# Editing a nanobody against the methyltransferase RsmD

The target was 16S rRNA (guanine(966)-N(2))-methyltransferase RsmD from Chloroflexota, an enzyme that methylates ribosomal RNA.

Target sequence: MRVIAGKAKGHSLKCPKEPHIRPTADMIRGAIFSALESLPIDWTPTLDLYAGTGALGIEALSRGAEEADFVEQNPKCCSIIKENLEHTGFTEKARVYRLEARKAIRTLHKQYGLVFMDPPYSDRTTQTIMKDMASSDLVGRQSTIVMEHSQRTNPESSYGEFQMTKRLRHGDTCVSIFRQGGGPN

Starting nanobody: QVQLQESGGGLVQAGGSLRLSCAASGGTDSILTMAWFRQAPGKAREFAAGIQKYGIDNDYEDSVKGRFTISRDNAKNTMYLQMNSLKPEDTAVYYCAASNGLNWRKLKRPSFYKYWGKGTQVTVSS

Folding the sequences together gives this model.
């Protein structure tokens, strides 16, 4: 797996061999970032929740994000993210936190412009994490939430003030993009 | 109220070592970031080292990197600074600081820290 574009284009990313850790395919990552680059959004800071190898957060850094936080519970994956950050030259723009994703939502005290979530594939987990994120202080009116899920999972079209604005599909993998509508003060 | 108490300061010859301790009490569950700052006579208070709950790496000011090691004992609610290869320019009052925020971009800013100890003097003679 490789960084697709930006400052670290073509750099290899180390992947774990564990079967429950699935990196996002290069094609779907390309489609995600093509969609994001068409939007007037600030990617800084970026949150990679369920970071795995860090591929999504590192791609955001490569394409110009100035700050990214990576959340991963598995210590082997945390080490891989650190190695990938060192290899791509983004160590000074990033931090890795070892903790469970729902706890991270309650613990982090920062508002993110861009959030990636790739929870384990189940309808209950997807609904729960999306509800937690959408209602949290981690996101606001200028935030974009990108949720990876299986084609068998049916996320709601909205969660609080966040509405699904785009859905991408590649094989068994779907990606849903959520944003808030503009609101008057 | 969170209270911070430093100990372990003193006089040491250049090349020597000291270990500072910062004991935290009073509502410590909300503390997510702790740091050591130092202030030499006539200078501004400067960041020396920081440790974040759930972080996999710690942070150091460039002039102490490789010589100082920050660590935390969660069971004792105590942060440590192991200071090796001490130099006269390390002479300062060392302050323990704590924040209930988790934001690594603000680690070096004294205004990020809500709670402060009274400081402990470290003097390194040539």
């Amino acid at each position: 797996m490789r960084v697709i574009a930006g400052k670290a284009k073509g750099h290899s990313l180390k992947c774990p061999k564990e079967p429950h850790i699935r990196p996002t395919a290069d094609m779907i990552r390309g489609a995600i970032f093509s969609a994001l680059e068409s939007l007037p959004i600030d990617w800084t800071p970026t949150l990679d929740l369920y970071a795995g190898t860090g591929a999504l957060g590192i791609e955001a850094l490569s394409r110009g994000a100035e700050e990214a936080d990576f959340v991963e519970q598995n210590p082997k994956c945390c080490s891989i993210i650190k190695e990938n950050l060192e290899h791509t030259g983004f160590t000074e723009k990033a931090r890795v936190y070892r903790l469970e994703a729902r706890k991270a939502i309650r613990t982090l005290h920062k508002q993110y412009g861009l959030v990636f979530m790739d929870p384990p594939y189940s309808d209950r987990t997807t609904q729960t994490i999306m509800k937690d994120m959408a209602s949290s202080d981690l996101v606001g009116r200028q935030s974009t939430i990108v949720m990876e899920h299986s084609q068998r999972t049916n996320p709601e079209s909205s969660y609080g003030e966040f509405q699904m604005t785009k859905r991408l599909r590649h094989g068994d993998t779907c990606v849903s993009i959520f944003r808030q509508g503009g609101g008057p003060n | 109220q969170v209270q911070l108490q430093e100990s372990g300061g003193g006089l040491v010859q250049a090349g020597g070592s000291l270990r500072l301790s910062c004991a935290a009490s009073g509502g410590t569950d909300s503390i997510l970031t702790m740091a050591w700052f130092r202030q030499a006579p006539g200078k501004a208070r400067e960041f020396a080292a920081g440790i974040q709950k759930y972080g996999i790496d710690n942070d150091y000011e460039d002039s102490v990197k490789g010589r100082f090691t920050i660590s935390r004992d969660n069971a004792k609610n105590t942060m440590y600074l192991q200071m090796n290869s001490l130099k006269p320019e390390d002479t300062a009052v060392y302050y323990c600081a704590a924040s209930n925020g988790l934001n690594w971009r603000k680690l070096k800013r004294p205004s990020f820290y809500k709670y402060w100890g009274k400081g402990t003097q470290v003097t390194v003679s040539s």

The site centered on two target strands, Glu67 to Asp69 and Ala94 to Arg98. Around them lay helix residues such as Cys78, Lys82, Lys103 and Thr107, and a loop carrying Leu108, His109 and Lys110. The nanobody met this surface with its CDR2 and CDR3 loops. Its residues are numbered sequentially, with no antibody scheme applied.

All structures and outcomes here came from computational prediction, and none was measured in an experiment. Each step edited the best design so far, called the reference.

## 1. Ile56 to Pro, Asn103 to Leu, Arg105 to Gln

In CDR2, Ile56 rested against target Cys78, Lys82 and Val96, and shared a backbone hydrogen bond with Val96. In CDR3, Asn103 touched target Lys110, while Arg105 lay against target Glu67 and hydrogen-bonded to the Glu66 backbone.

The variant came out far behind in the prediction and could not be placed reliably on the target. Proline lacks a backbone NH and may have disrupted the pairing with the strand, though the other edits could have contributed.

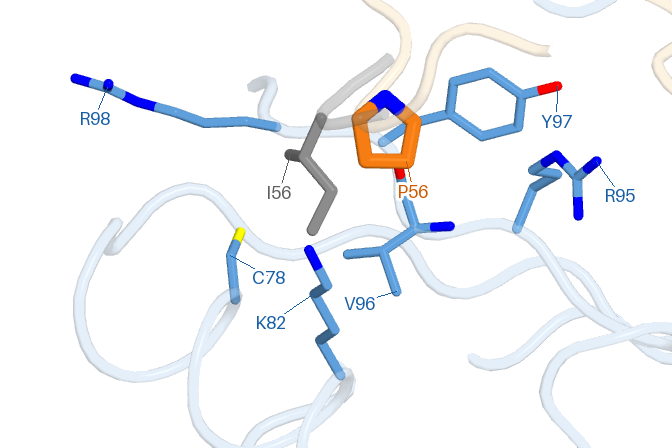
Ile56 to Pro, overlaid on the reference pose, with the old side chain gray, the new one orange and target residues including Cys78, Lys82 and Val96 blue. Dashes in these pictures mark polar contacts in a single prediction; the text goes by what most predictions agree on, which may be fewer bonds.

## 2. Trp104 to Val

Trp104 in CDR3 spread across target Glu67, Tyr97 and the stretch from Glu92 to Arg95, and hydrogen-bonded to Asp69.

Valine was computed to be strongly unfavorable, and no dependable pose emerged. Its small side chain probably could not cover the surface beneath the indole ring, and it has no hydrogen-bond donor.

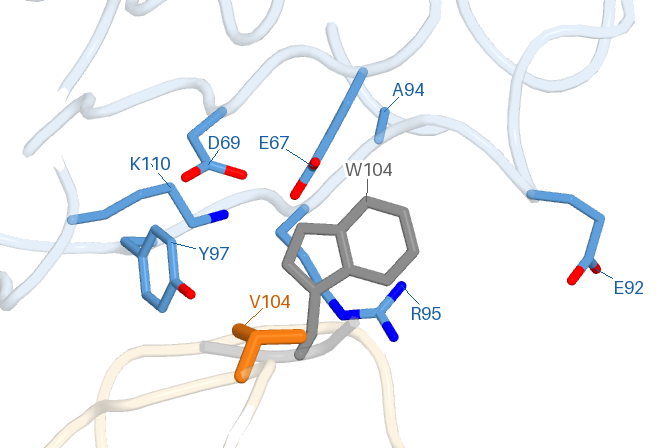
Trp104 to Val, with target Glu67, Asp69, Arg95 and Tyr97.

## 3. Leu102 to Ile

Leu102 in CDR3 sat on a hydrophobic patch formed by target Tyr97 and Leu108.

The prediction was about level with the reference, so leucine stayed. Isoleucine touched only Tyr97, which suggests that the Leu108 contact mattered little here.

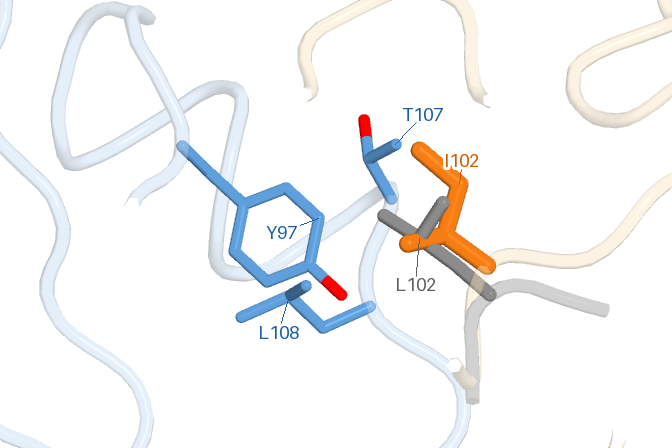
Leu102 to Ile, beside target Tyr97, Thr107 and Leu108.

## 4. Gly101 to Thr

Gly101 in CDR3 only grazed target His109.

Threonine came out ahead in the prediction and entered the reference. It settled against His109, while binder Asn103 lost its packing on target Lys110. The gain may have come from the added surface, or from a loop made less flexible by removing a glycine.

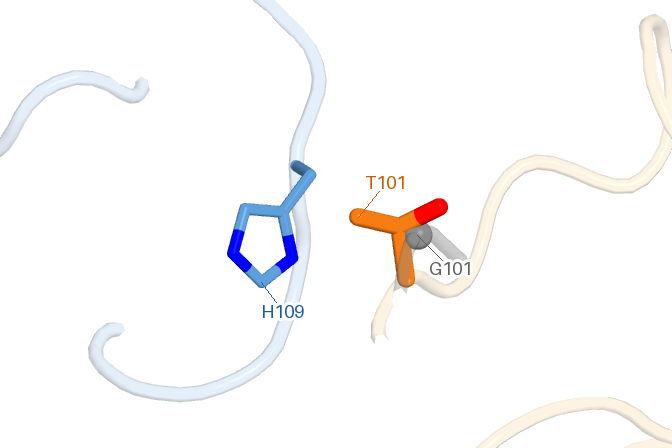
Gly101 to Thr, next to target His109.

## 5. Gln52 to His, Ile56 to Val, Trp104 to Arg

Gln52 in CDR2 leaned on target Tyr97 and hydrogen-bonded to it. Binder Ile56 still paired with target Val96, and binder Trp104 still bonded to target Asp69.

Together these edits were computed to be highly unfavorable, leaving the nanobody's placement uncertain. Step 2 makes the loss of tryptophan a likely cause, but the effects of the three edits were not separated.

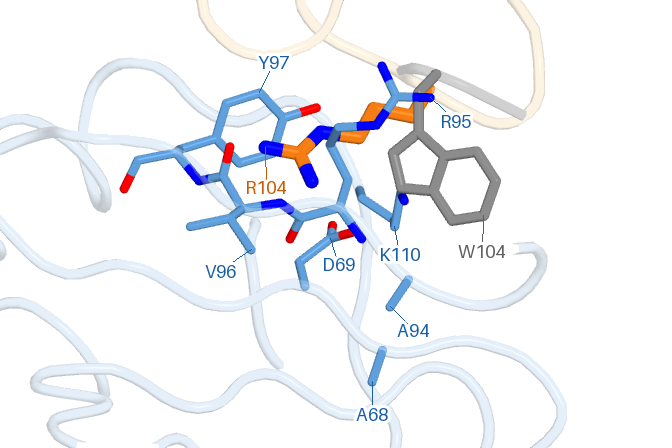
Trp104 to Arg, overlaid on the reference pose near target Asp69, Arg95 and Tyr97.

## 6. Ile56 to Leu, Asp57 to Ser, Leu102 to Ile

Ile56 lay among target Cys78, Lys82 and Val96, and its CDR2 neighbor Asp57 formed a salt bridge with that lysine. Binder Leu102 now touched target Tyr97, Thr107 and Leu108.

This combination fell far behind in the prediction, with no reliable pose. Since isoleucine at 102 had been neutral in step 3, suspicion falls on CDR2, where leucine's different branching, the removal of the acidic group, or both may have hurt.

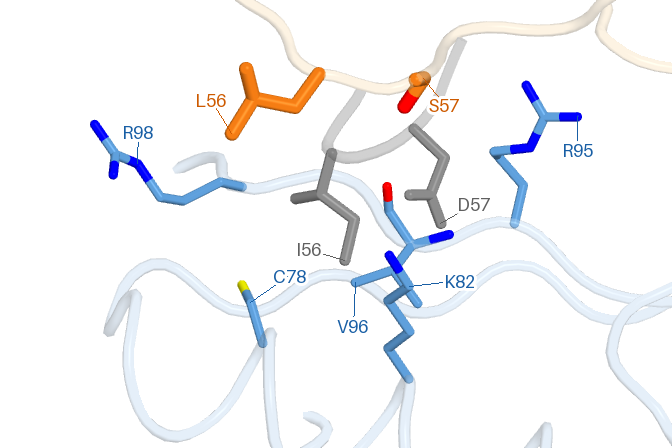
Ile56 to Leu and Asp57 to Ser, overlaid on the reference pose beside target Cys78, Lys82 and Val96.

## 7. Gly55 to Tyr, Leu102 to Tyr, Asn103 to Met

Gly55 in CDR2 made only glancing contact with target Val96 and Tyr97. In CDR3, Leu102 occupied the patch around target Tyr97, and Asn103 brushed target His109 and Lys110.

The computed result was strongly unfavorable, and the pose was too uncertain to read contacts from. Two new aromatic rings near Tyr97 may have crowded the interface, although no single edit can be blamed.

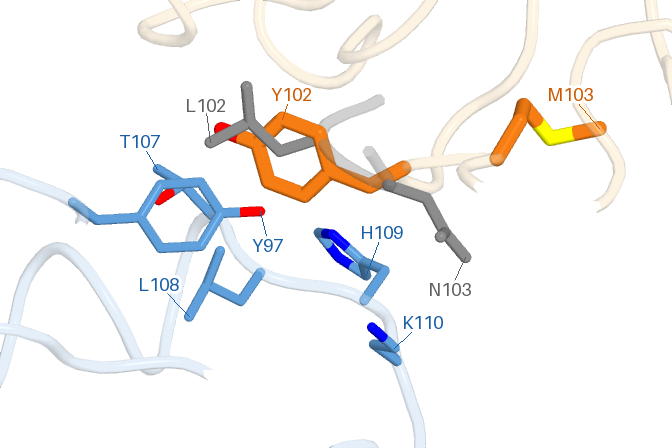
Leu102 to Tyr and Asn103 to Met, with target Tyr97 and Thr107 through Lys110.

## 8. Gly55 to Val, Asp57 to Gln, Asn103 to Arg

Gly55 and Asn103 still had little contact with the target, while Asp57 held its salt bridge to target Lys82.

The trio came out ahead in the prediction and was carried forward. Val55 packed against target Arg95 and Tyr97. Gln57 gave up the salt bridge, lay along target Arg95 and Val96, and hydrogen-bonded to the backbone of Ala94 and Val96. Arg103 bonded to the backbone of target His109.

Elsewhere, binder Tyr54 gained packing on target Lys103, and target Tyr97 traded its hydrogen bond with binder Gln52 for one with the backbone of binder Leu102. Fuller coverage of the target strand plausibly explains the gain, but the credit belongs to the set.

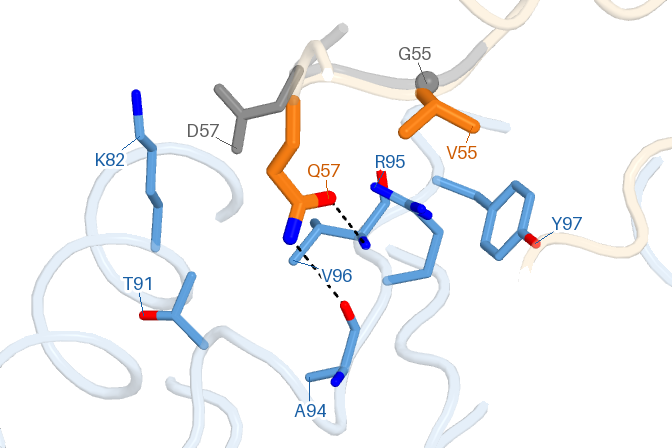
Asp57 to Gln and Gly55 to Val, with target Lys82 and Ala94 through Tyr97.

## 9. Tyr54 to Ala

Tyr54 in CDR2 paired its backbone with target Arg98. It also packed against target Leu99, Lys103 and Thr107 and hydrogen-bonded to that lysine.

Alanine landed far behind in the prediction. The backbone bond and the Leu99 contact survived, but the contacts with Lys103 and Thr107 vanished. The ring's reach to this target helix therefore appeared to be important.

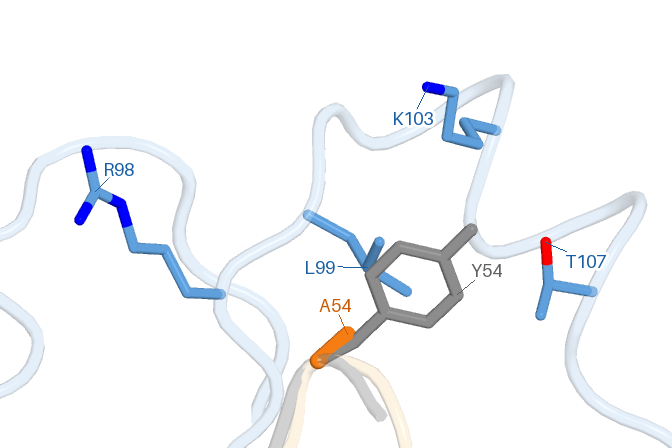
Tyr54 to Ala, among target Arg98, Leu99, Lys103 and Thr107.

## 10. Trp104 to Tyr

In this reference, Trp104 covered target Glu67, Lys93, Ala94 and Arg95 and kept its hydrogen bond to Asp69.

The swap was computed to be very unfavorable. Tyrosine retained only the Arg95 contact. Binder Tyr54 also lost its packing on target Lys103, and binder Leu102 its bond to target Tyr97. An aromatic ring alone was apparently insufficient without the indole's breadth and the placement of its NH.

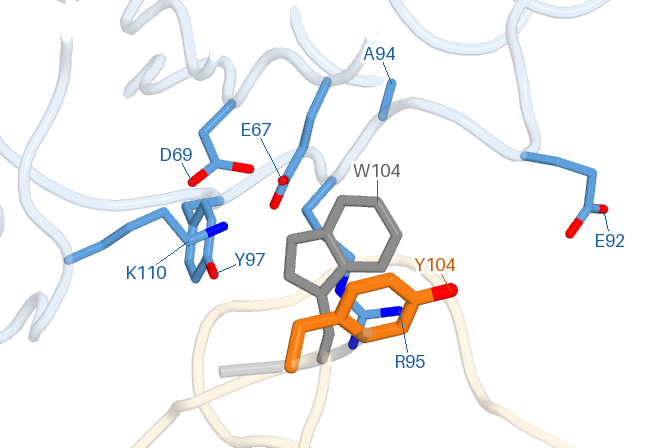
Trp104 to Tyr, with target Glu67, Asp69, Ala94 and Arg95.

## 11. Gln52 to Met

By now, Gln52 was hydrogen-bonding to target Arg95.

Methionine was computed to be favorable and joined the reference. It packed against Arg95 instead, and the backbone bond from binder Leu102 to target Tyr97 dropped away. Arginine offers a hydrocarbon stem as well as a charged tip, so a flexible nonpolar neighbor may have suited it better.

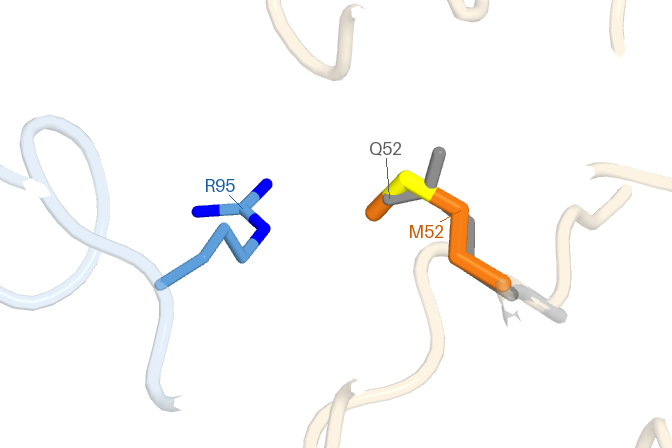
Gln52 to Met, beside target Arg95.

## 12. Gln57 to Asp, Thr101 to Gly, Arg103 to Tyr

Gln57 touched target Lys82, Arg95 and Val96 and bonded to the Val96 backbone. Binder Thr101 no longer had a steady contact, and Arg103 only skimmed target His109. The edits at 57 and 101 restored the starting residues.

The variant came out behind in the prediction. Asp57 recovered the salt bridge to target Lys82 but lost the strand contacts, Gly101 grazed target His109, and Tyr103 met target Lys110. Binder Leu102 regained its bond to target Tyr97. Either reversion could have been costly, though this step isolated neither.

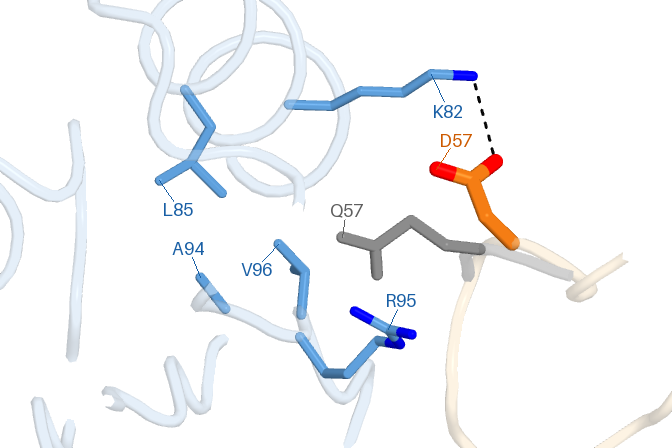
Gln57 to Asp, with target Lys82, Arg95 and Val96.

## 13. Leu102 to Val

At this point, Leu102 packed only against target Tyr97.

The shorter side chain put the design far behind in the prediction. Yet valine still touched Tyr97 and bonded to it through its backbone, and binder Thr101 again met target His109. These contacts do not explain the loss.

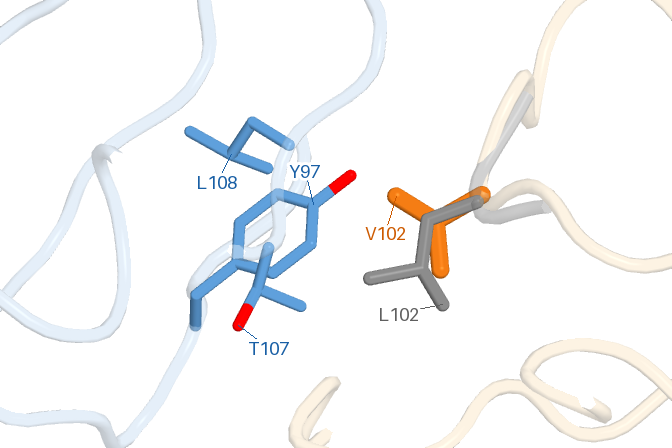
Leu102 to Val, near target Tyr97, Thr107 and Leu108.

## 14. Arg103 to Tyr

Arg103, in faint contact with target His109, was now edited on its own.

The prediction was essentially unchanged, and arginine stayed. Tyrosine rested on target Lys110 and binder Thr101 on target His109, with no net benefit. This suggests that the setback in step 12 came from position 57, position 101 or both.

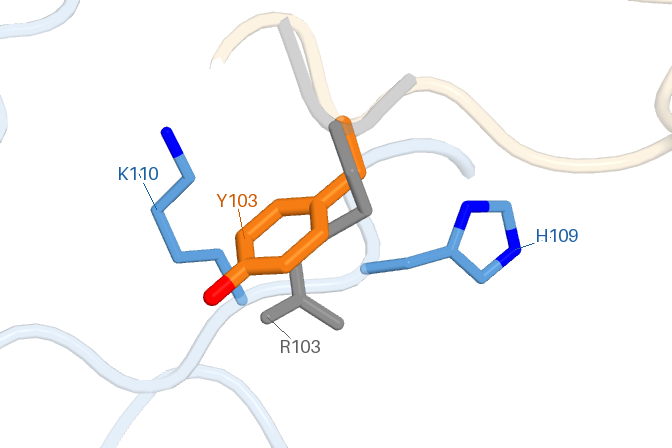
Arg103 to Tyr, beside target His109 and Lys110.

## 15. Met52 to Trp

Met52 lay against target Arg95.

Tryptophan was computed to be strongly unfavorable, and the complex had no trustworthy arrangement. Binder Val55, Gln57 and Trp104 already surrounded Arg95, so a space that accepted slender glutamine or methionine may have been too tight for a rigid double ring.

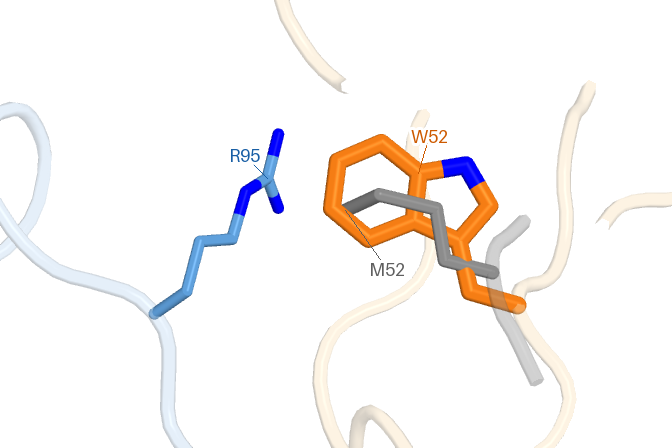
Met52 to Trp, next to target Arg95.

## 16. Trp104 to Glu

Trp104 spanned target Glu67 and Glu92 through Arg95, with its hydrogen bond to Asp69 intact.

Glutamate finished far behind in the prediction. It formed a salt bridge with target Lys110 but sat close to the like charges of Glu67 and Asp69. The pose shifted, separating binder Val55 from target Arg95 and breaking the bond from binder Arg105 to target Glu66. Repulsion probably compounded the loss of the indole.

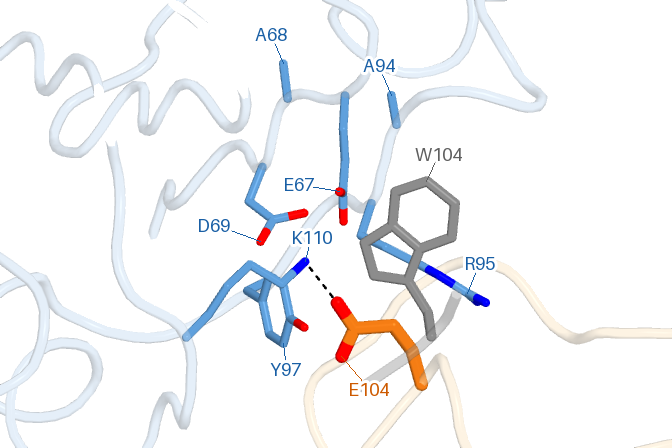
Trp104 to Glu, with target Glu67, Asp69, Arg95 and Lys110.

## The final design

The best design was the reference set in step 11, which came out far ahead of the starting nanobody in the prediction. It carried Gln52 to Met, Gly55 to Val, Asp57 to Gln, Gly101 to Thr and Asn103 to Arg.

Final nanobody: QVQLQESGGGLVQAGGSLRLSCAASGGTDSILTMAWFRQAPGKAREFAAGIMKYVIQNDYEDSVKGRFTISRDNAKNTMYLQMNSLKPEDTAVYYCAASNTLRWRKLKRPSFYKYWGKGTQVTVSS

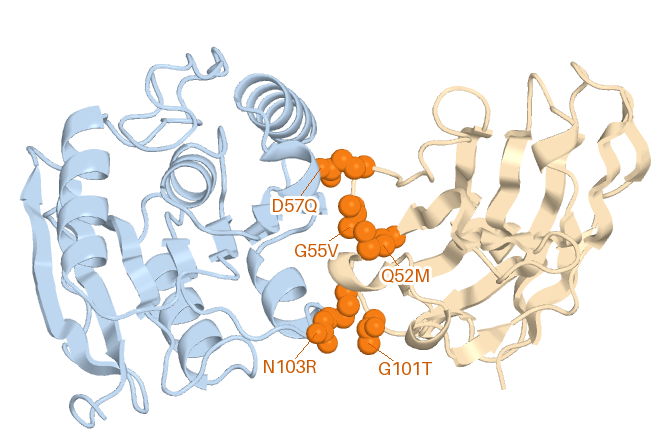
The final complex, with the target pale blue, the binder pale orange and the side chains that differ from the start as orange spheres.

## What this target wants from a binder

The predictions favored two aromatic anchors. Binder Trp104 supplied a broad ring and a hydrogen bond to target Asp69, and valine, tyrosine and glutamate each fell far short. Binder Tyr54 reached target Lys103 and Thr107, which alanine could not.

Along the target strand from Ala94 to Arg98, the favored CDR2 paired its backbone through Tyr54 and Ile56 and placed flexible, nonpolar Met52 on target Arg95. Val55 and Gln57 extended that coverage, though they were tested only alongside other edits. Binder Asp59 and Arg105 made salt bridges to target Arg95 and Glu67, respectively, whose value was never isolated.

In CDR3, the predictions preferred threonine to glycine at 101 and a leucine-sized hydrophobic residue at 102, while 103 accepted arginine or tyrosine. They argued against replacing either anchor, shortening 102 to valine, putting tryptophan at 52, or bringing negative charge near target Glu67 and Asp69. Binder Ile56 also looks worth keeping, since every combination that changed it was computed to be strongly unfavorable.